# An antibody Fv on the helices of a bacterial regulator

The surface this antibody covered was mostly helical, a mix of acidic side chains and hydrophobic patches with some loop at its edges. It belongs to a transcriptional regulator from a Chloroflexota bacterium, and the sequence used may be just one domain of that protein.

Target sequence: MRRPAYNRTDFDHFARVLIGRWEFAVELQARWESFDGEQHAVLTEDWPVNNDIHQNLADYVAGHELTEDQEAQWSKLNKLVAEHTEALRKMGYRVRIPKVGKERAVA

Starting Fv: VH: EVQLQQSGPELVKPGASVKMSCKASGYTFTNYTIHWVKQKPGQGLEWIGYIVPLNGNTKYNEKFKGKATLTSDKSSSTAYMELSSLTSEDSAVYYCARGRFMDYWGQGTLVTVSA VL: DIVMTQSPATLSVTPGDRVSLSCRASQSISYDLHWYRQKSHESPRLLIKYAKLLDSGIPSRFSGSGSGSDFTLSINSVEPEDVGVYYCQNFKSLPLTFGSGTKLEIK

In silico complex, binder last:
């Protein structure tokens, strides 16, 4: 995969998108009994893209000093991922964690 | 391998209806939407609508409401589109495509409306 | 409906050239734009998602840039297999809409 160069606006946008996708997935998991087929299709269709976005955000973190707001978004995302990855994998979603986490991105 | 195999070409008369199929394989059919796209000869692409196979819900481009009807059959992993009240303007290749990213496309079904 | 305007309509190039294809949306669509290529007598193929993310198996000579209403697909060294019609597609809102296409051909 070619590594796109995210700028500050790209990071801010895609961090918000990815956090929202994780929050949506967590909510769907909690409401499985009220399952909506369209919502499940959306999550399934998104997950390969979510993995790519996550990697691009990690690459940005490795190469930039984050603003206070960016640090908060990155921290929130990492918390969601840490808490819920195993549950989503059990639901059949192919979650891939980038090698560059907050701790490893201390460039 | 993900494949969408569409039904063969149709030669039909004005005023008739035609129903074409799109058989999915290589993935869990009910996990993805199926989109339909029209392409007139030598022209660009026009989005018709989508169906959610898991629950049968549909969305249509307003231009195609009343013209196109989307259905699916989970047991055969097949999506269908019916075009009604055909005119020469309906002569085109019709594609099915998987999901909102349209990452896999069928080979297309040619519909020719001829007096 | 969001109108997608592509230019140029036709681009004739020599193998090895760097090329850029323009796509403009009639209103901001943020990053919600996809690119497809359709070779002669074939169905379209997804190239780029969300303006910048290469789909799996797409060569790294392809790249996407832009956000908002102005987008570019670039090929940094055109190969003969790259001939075809390139379409951009609004993904922001329904109805989904495609540009009219840019035909890339070899001199």
């Amino acid at each position: 995969m070619r590594r796109p160069a995210y700028n500050r606006t790209d990071f801010d946008h895609f961090a918000r998108v990815l956090i929202g996708r994780w929050e949506f997935a967590v909510e769907l998991q909690a409401r499985w009994e009220s399952f909506d087929g369209e919502q499940h299709a959306v999550l399934t269709e998104d997950w390969p893209v979510n993995n790519d976005i996550h990697q691009n955000l990690a690459d940005y973190v490795a190469g930039h000093e984050l603003t206070e707001d960016q640090e908060a978004q990155w921290s929130k995302l990492n918390k969601l991922v840490a808490e819920h990855t195993e549950a989503l994998r059990k639901m059949g979603y192919r979650v891939r964690i980038p090698k560059v986490g907050k701790e490893r991105a201390v460039a | 391998e993900v494949q969408l195999q569409q039904s063969g070409p149709e030669l039909v008369k004005p005023g008739a209806s035609v129903k074409m199929s799109c058989k999915a394989s290589g993935y869990t059919f009910t996990n993805y939407t199926i989109h339909w796209v029209k392409q007139k000869p030598g022209q660009g692409l026009e989005w018709i609508g989508y169906i959610v196979p898991l629950n049968g819900n549909t969305k249509y481009n307003e231009k195609f409401k009343g013209k196109a009807t989307l259905t699916s059959d989970k047991s055969s992993s097949t999506a269908y589109m019916e075009l009604s009240s055909l005119t020469s303007e309906d002569s085109a290749v019709y594609y099915c495509a998987r999901g909102r990213f349209m990452d896999y496309w069928g080979q297309g079904t040619l519909v020719t409306v001829s007096a | 409906d969001i109108v997608m305007t592509q230019s140029p309509a036709t681009l004739s190039v020599t193998p090895g050239d760097r090329v850029s294809l323009s796509c403009r949306a009639s209103q901001s669509i943020s990053y919600d734009l996809h690119w497809y290529r359709q070779k002669s007598h074939e169905s379209p193929r997804l190239l780029i998602k969300y303006a910048k993310l290469l789909d799996s198996g797409i060569p790294s000579r392809f790249s996407g840039s832009g956000s908002g209403s102005d987008f570019t697909l670039s090929i940094n060294s055109v190969e003969p297999e790259d001939v075809g019609v390139y379409y951009c597609q609004n993904f922001k809102s329904l109805p989904l809409t495609f540009g009219s296409g840019t035909k890339l051909e070899i001199k």

HC and LC mark the binder's heavy and light chains, and residues without either label are the target's. Numbering runs sequentially along each chain, not by an antibody scheme. Every structure and effect here came from a computed prediction of the interface, and none was measured. Each mutant was built on the best design so far, called the working design, and compared with it.

## The CDR2 loops and their neighbors

The first mutant carried HC V52A + LC S30D + LC L53F, and the predicted outcome was a large decline in binding. HC V52 had rested against E38, LC L53 had lain on P4 and D52, and LC S30 had only grazed H13. The mutant could not be placed reliably on the target, so there were no new contacts to compare, and no single substitution could be blamed.

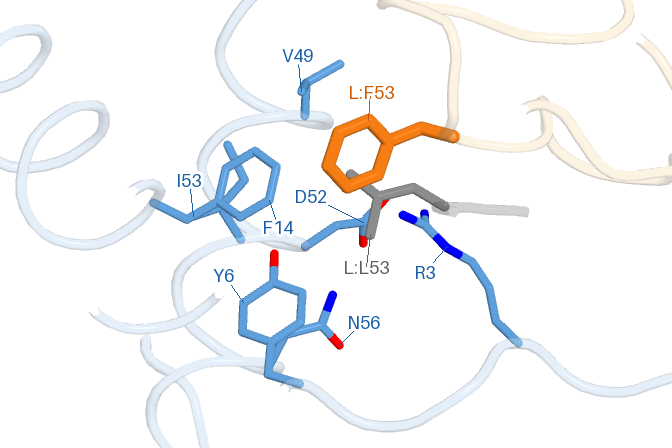
LC L53F near target F14, V49, D52 and I53, with the old side chain in gray, the new one in orange and target residues in blue. In every panel, a dashed line is a polar contact in that particular model; some don't hold up in repeat predictions, and the text doesn't count them.

With HC P53T + HC L54R + LC Y50M, predicted binding went up. HC R54 kept the leucine's contact with G37 and also reached H40, packing against it and forming a hydrogen bond. LC M50 lay against F14, where the tyrosine had touched V49, while HC 53 made no consistent contact before or after. A flexible methionine plausibly suited the aromatic ring of F14, though the gain belonged to the set. All three substitutions entered the working design.

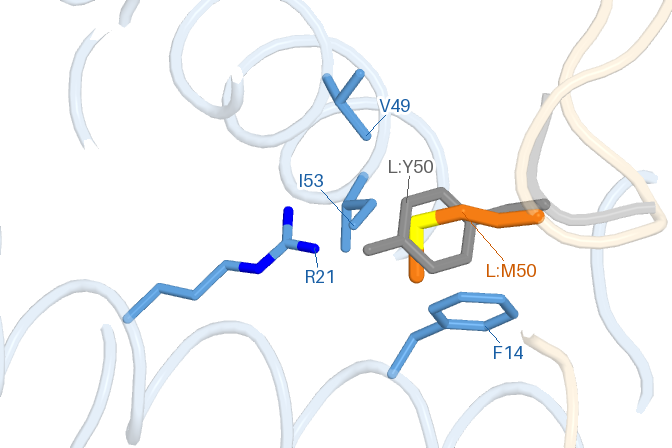
LC Y50M among target F14, R21, V49 and I53.

## CDR-L1 and the helix bearing D10

Between the working design and its LC Y31Q mutant, the better predicted binder was the working design, by a wide margin. The tyrosine had hydrogen-bonded to D10 while lying against D10, H13 and F14. With glutamine, no dependable pose emerged. Glutamine can form hydrogen bonds too, so the loss suggested that the broad, flat ring mattered.

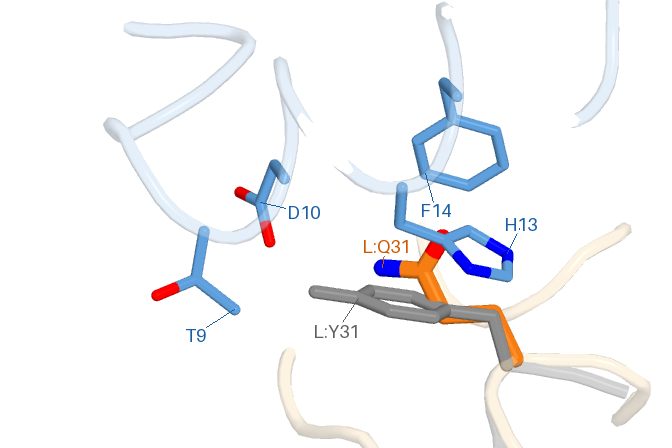
LC Y31Q, overlaid on the earlier design's pose, beside target D10, H13 and F14.

Applied to the working design, HC Y50F + HC N55F + LC Y31I strongly disfavored modelled binding. HC Y50F removed the hydroxyl from a tyrosine that had hydrogen-bonded to E38, and HC N55F put a ring at the fringe of D36, G37 and E38. Isoleucine at LC 31 offered neither a ring nor a hydrogen-bond donor for D10. Any of these could have contributed, and the mutant's position was too uncertain to say more.

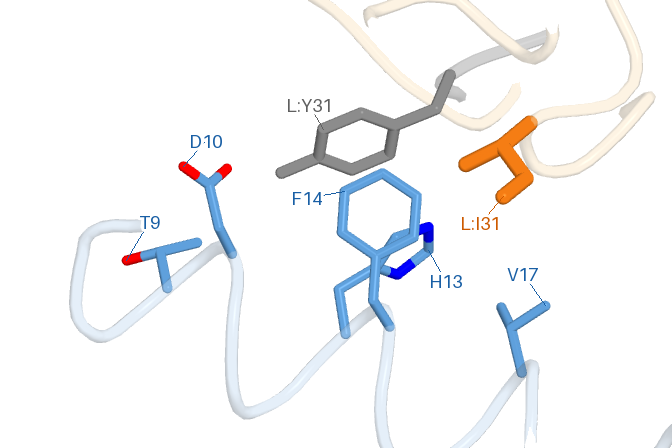
LC Y31I beside target D10, H13, F14 and V17.

## The heavy chain over E38 and E45, and CDR-L1

As for HC T33R + HC R54Q, the binder was predicted to bind better. HC T33 had hydrogen-bonded to E45. Arginine kept the backbone hydrogen bond and formed salt bridges with E38 and E45, a natural role for a long, positive side chain between carboxylates. HC Q54 gave up H40 and settled against F35 and G37, while LC K49 lost a salt bridge to D52. The new charge pairing was the likeliest source of the gain, although the substitutions were not separated here. Both were carried forward.

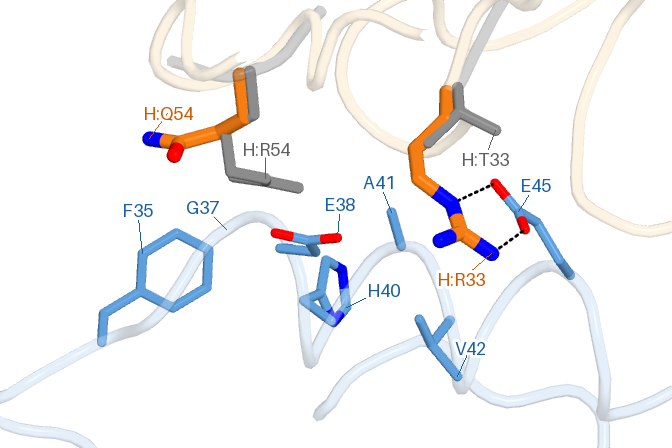
HC T33R + HC R54Q with target F35, G37, E38, H40 and E45.

The next change, HC K59Y + LC Y31T, brought a steep decline in predicted binding. HC K59 had had no regular partner on the target, whereas threonine at LC 31 was much shorter than the tyrosine that spanned D10, H13 and F14. That made LC Y31T the more likely cause, but the pairing and the lack of a trustworthy pose left it unproven.

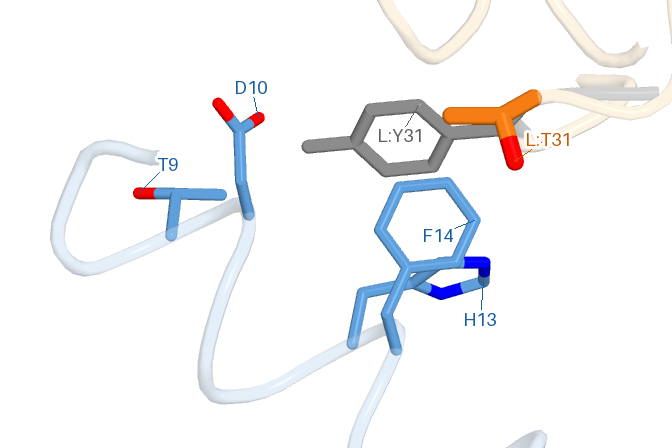
LC Y31T, overlaid on the earlier design's pose, next to target D10, H13 and F14.

## CDR-H3 beside R21 and D46

When HC F101Y was made, predicted binding rose. The phenylalanine had lain against E45 and V49. Tyrosine preserved that packing, extended it to D46, and hydrogen-bonded to R21 and D46. A hydroxyl can both donate and accept, which probably suited this spot between a basic and an acidic residue. Elsewhere, LC K49 regained its salt bridge with D52 and LC L53 came against I53. This mutant became the working design.

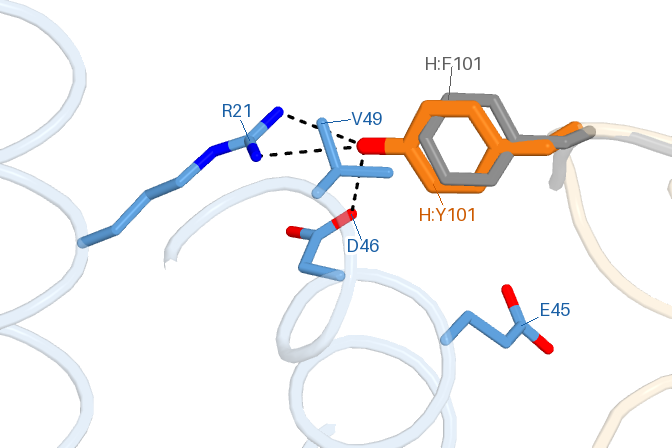
HC F101Y among target R21, E45, D46 and V49.

Of the new working design and HC Y101I, the working design was expected to bind better. Isoleucine touched only V49, losing the hydrogen bonds to R21 and D46 and the packing on E45 and D46. Hydrophobic bulk alone apparently could not replace a ring with a polar tip.

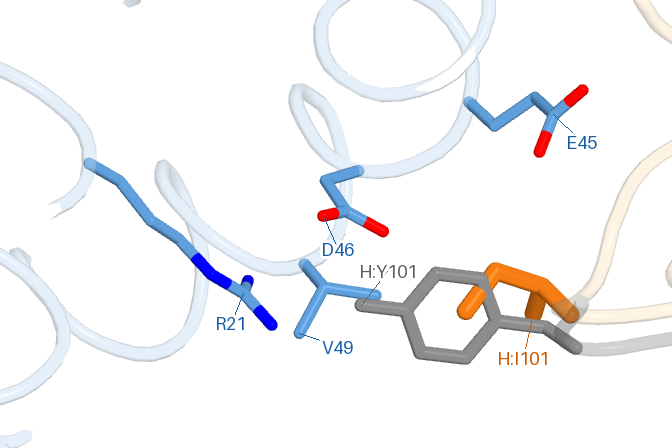
HC Y101I with target R21, E45, D46 and V49.

## Across the CDRs of both chains

Introducing HC Y32R + HC V52A + LC Y31H heavily disfavored predicted binding. HC R32 formed a salt bridge with E45 but lost the tyrosine's contact with T44, and neighboring HC R33 lost its own salt bridge and backbone hydrogen bond to E45. The adjacent arginines may have competed for that glutamate. HC A52 still touched E38. LC H31 kept the hydrogen bond to D10 and the contacts with H13 and F14, but no longer packed against D10. The cost could not be divided among the three.

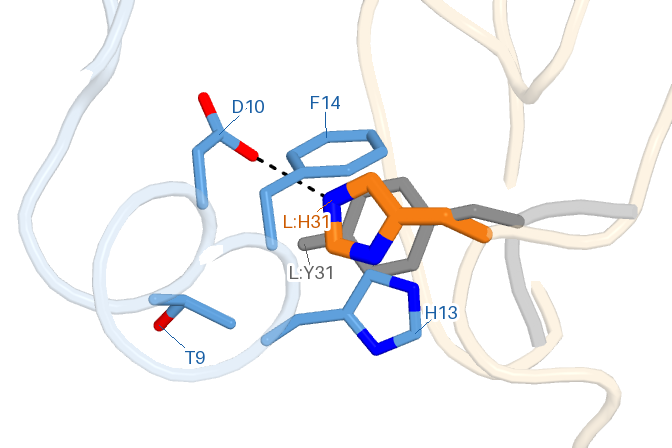
LC Y31H beside target T9, D10, H13 and F14.

As for HC R100M + LC L54V + LC D55Q, the binder was modelled as binding far worse. HC R100 had made a salt bridge with D46 and a backbone hydrogen bond to E45, despite sitting near the like-charged R21. Methionine removed that possible repulsion, but also the charge that paired with D46. LC L54 had merely brushed R2, and LC D55 had no lasting contact, so the arginine was the main suspect. No credible pose was available to check this.

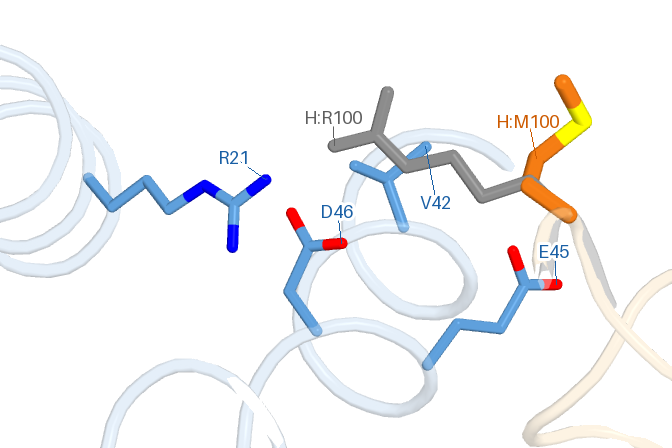
HC R100M, overlaid on the earlier design's pose, near target R21, E45 and D46.

A single substitution, LC Y31R, produced a large drop in predicted binding. Arginine might in principle have paired with D10, but the mutant found no well-defined placement. As with glutamine, a flexible polar chain seemed a poor substitute for the tyrosine ring across H13 and F14.

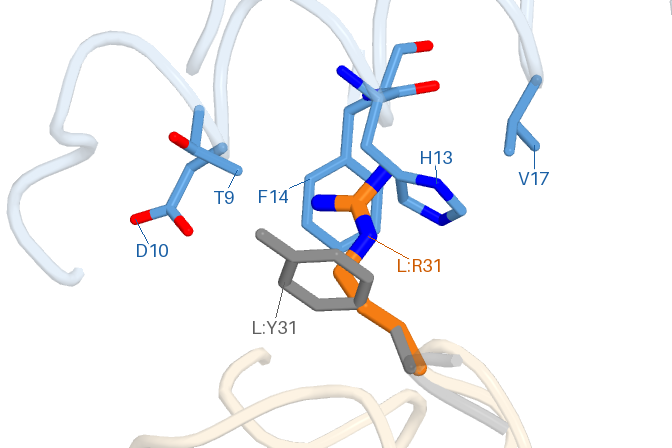
LC Y31R, overlaid on the earlier design's pose, beside target D10, H13, F14 and V17.

With HC R33T + HC Y101F + LC M50Y, which restored three starting residues, predicted binding fell sharply. HC T33 hydrogen-bonded to E45 but could not form the salt bridges, and HC F101 lost the hydrogen bonds to R21 and D46. LC Y50 left F14, stayed against R21, and gained a hydrogen bond to it and contact with V49. Those additions evidently did not offset the losses, though the individual shares remained unknown.

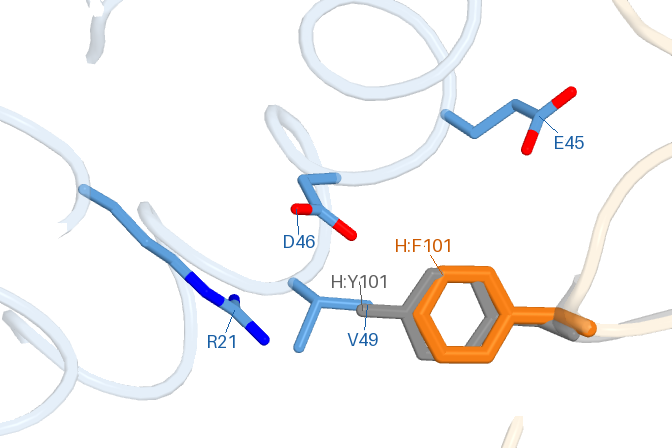
HC Y101F among target R21, E45, D46 and V49.

## The helix from E38 to I53

Between the working design and HC Y101R, the prediction favored the working design. Arginine formed no salt bridge with D46. It hydrogen-bonded to the backbone of E45 and lay against P48 and V49, abandoning the tyrosine's links to R21 and D46. Like phenylalanine and isoleucine, it left that charged pair unbridged, which may explain why each ranked below tyrosine.

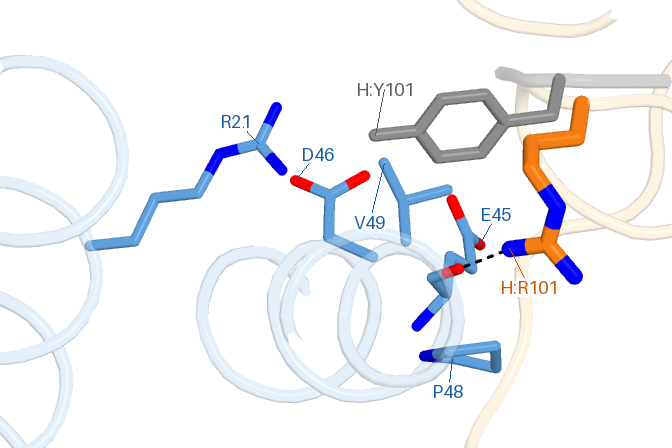
HC Y101R with target R21, E45, D46, P48 and V49.

Applied alone, HC R33Y greatly weakened predicted binding. The tyrosine packed against E38 and hydrogen-bonded to it, but the salt bridges were gone, along with the hold on E45. Further away, HC Y101 lost its packing on D46 and LC K49 its salt bridge with D52. Together with the threonine results, this suggested that HC 33 benefited from a positive charge able to reach both glutamates.

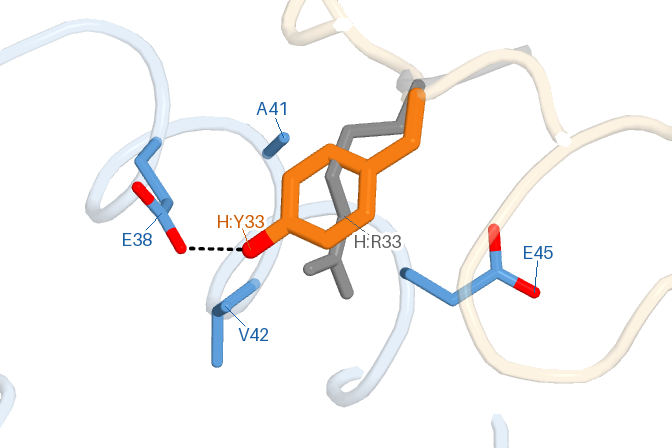
HC R33Y near target E38, A41, V42 and E45.

As for HC V52L + LC L53M, the binder was expected to bind worse. HC L52 touched E38 just as valine had, while LC M53 spread from I53 onto F14, V49 and D52. Meanwhile HC Y32 slipped off T44 and HC Q54 off G37, and packing on E45 shifted from HC Y101 to HC R33 and HC R100. The contacts did not clearly explain the decline, but a wider footprint at LC 53 was no guarantee of a gain.

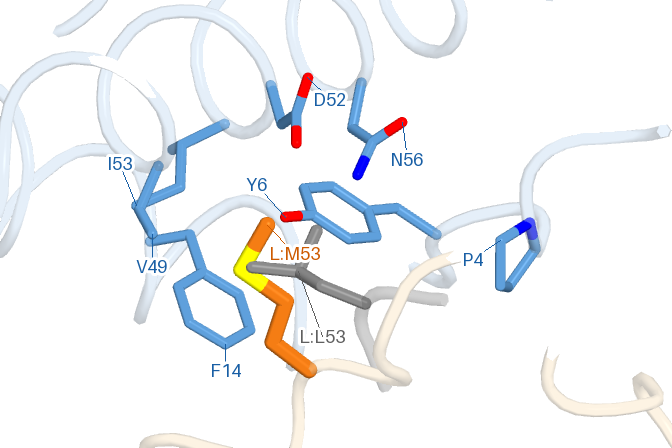
LC L53M among target F14, V49, D52 and I53.

## The whole interface

The best design overall was the working design reached with HC F101Y. Relative to the start, it carried HC T33R + HC P53T + HC L54Q + HC F101Y + LC Y50M. Its predicted binding was far better, and its interface was modelled with confidence.

Final Fv: VH: EVQLQQSGPELVKPGASVKMSCKASGYTFTNYRIHWVKQKPGQGLEWIGYIVTQNGNTKYNEKFKGKATLTSDKSSSTAYMELSSLTSEDSAVYYCARGRYMDYWGQGTLVTVSA VL: DIVMTQSPATLSVTPGDRVSLSCRASQSISYDLHWYRQKSHESPRLLIKMAKLLDSGIPSRFSGSGSGSDFTLSINSVEPEDVGVYYCQNFKSLPLTFGSGTKLEIK

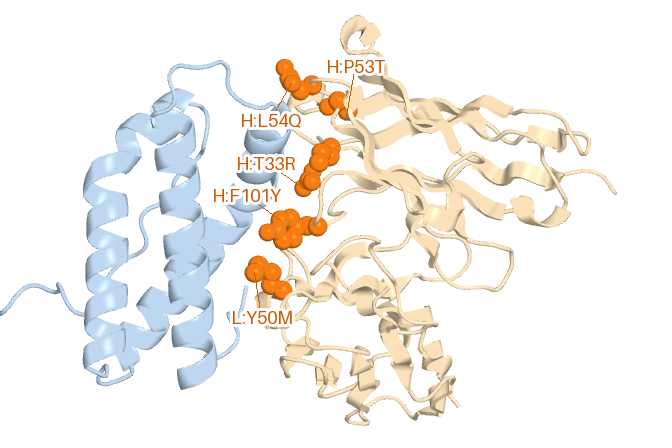
The final complex, with the target in pale blue, the binder in pale orange and the side chains that differ from the start as orange spheres.

## What this target wants from a binder

The predictions favored tyrosine at LC 31, lying across H13 and F14 and hydrogen-bonding to D10. They favored arginine at HC 33, pairing with E38 and E45, and tyrosine at HC 101, resting on E45 and V49 while linking R21 and D46. Each of these preferences was supported by a single substitution.

Less directly, they supported arginine at HC 100 for D46, tyrosine at HC 50 for E38, and methionine at LC 50 against F14 and R21, all of which were changed only alongside other residues. LC K49 and LC K52 supplied further positive charges for D52 and D10.

The predictions argued against removing the ring at LC 31, the charge at HC 33 or the hydroxyl at HC 101. They also argued against adding arginine simply because an acid was nearby, since it lost ground at LC 31, at HC 101 and, in combination, at HC 32. On this surface, they favored positive charges placed to reach their partners, and tyrosines that could pack and hydrogen-bond at once.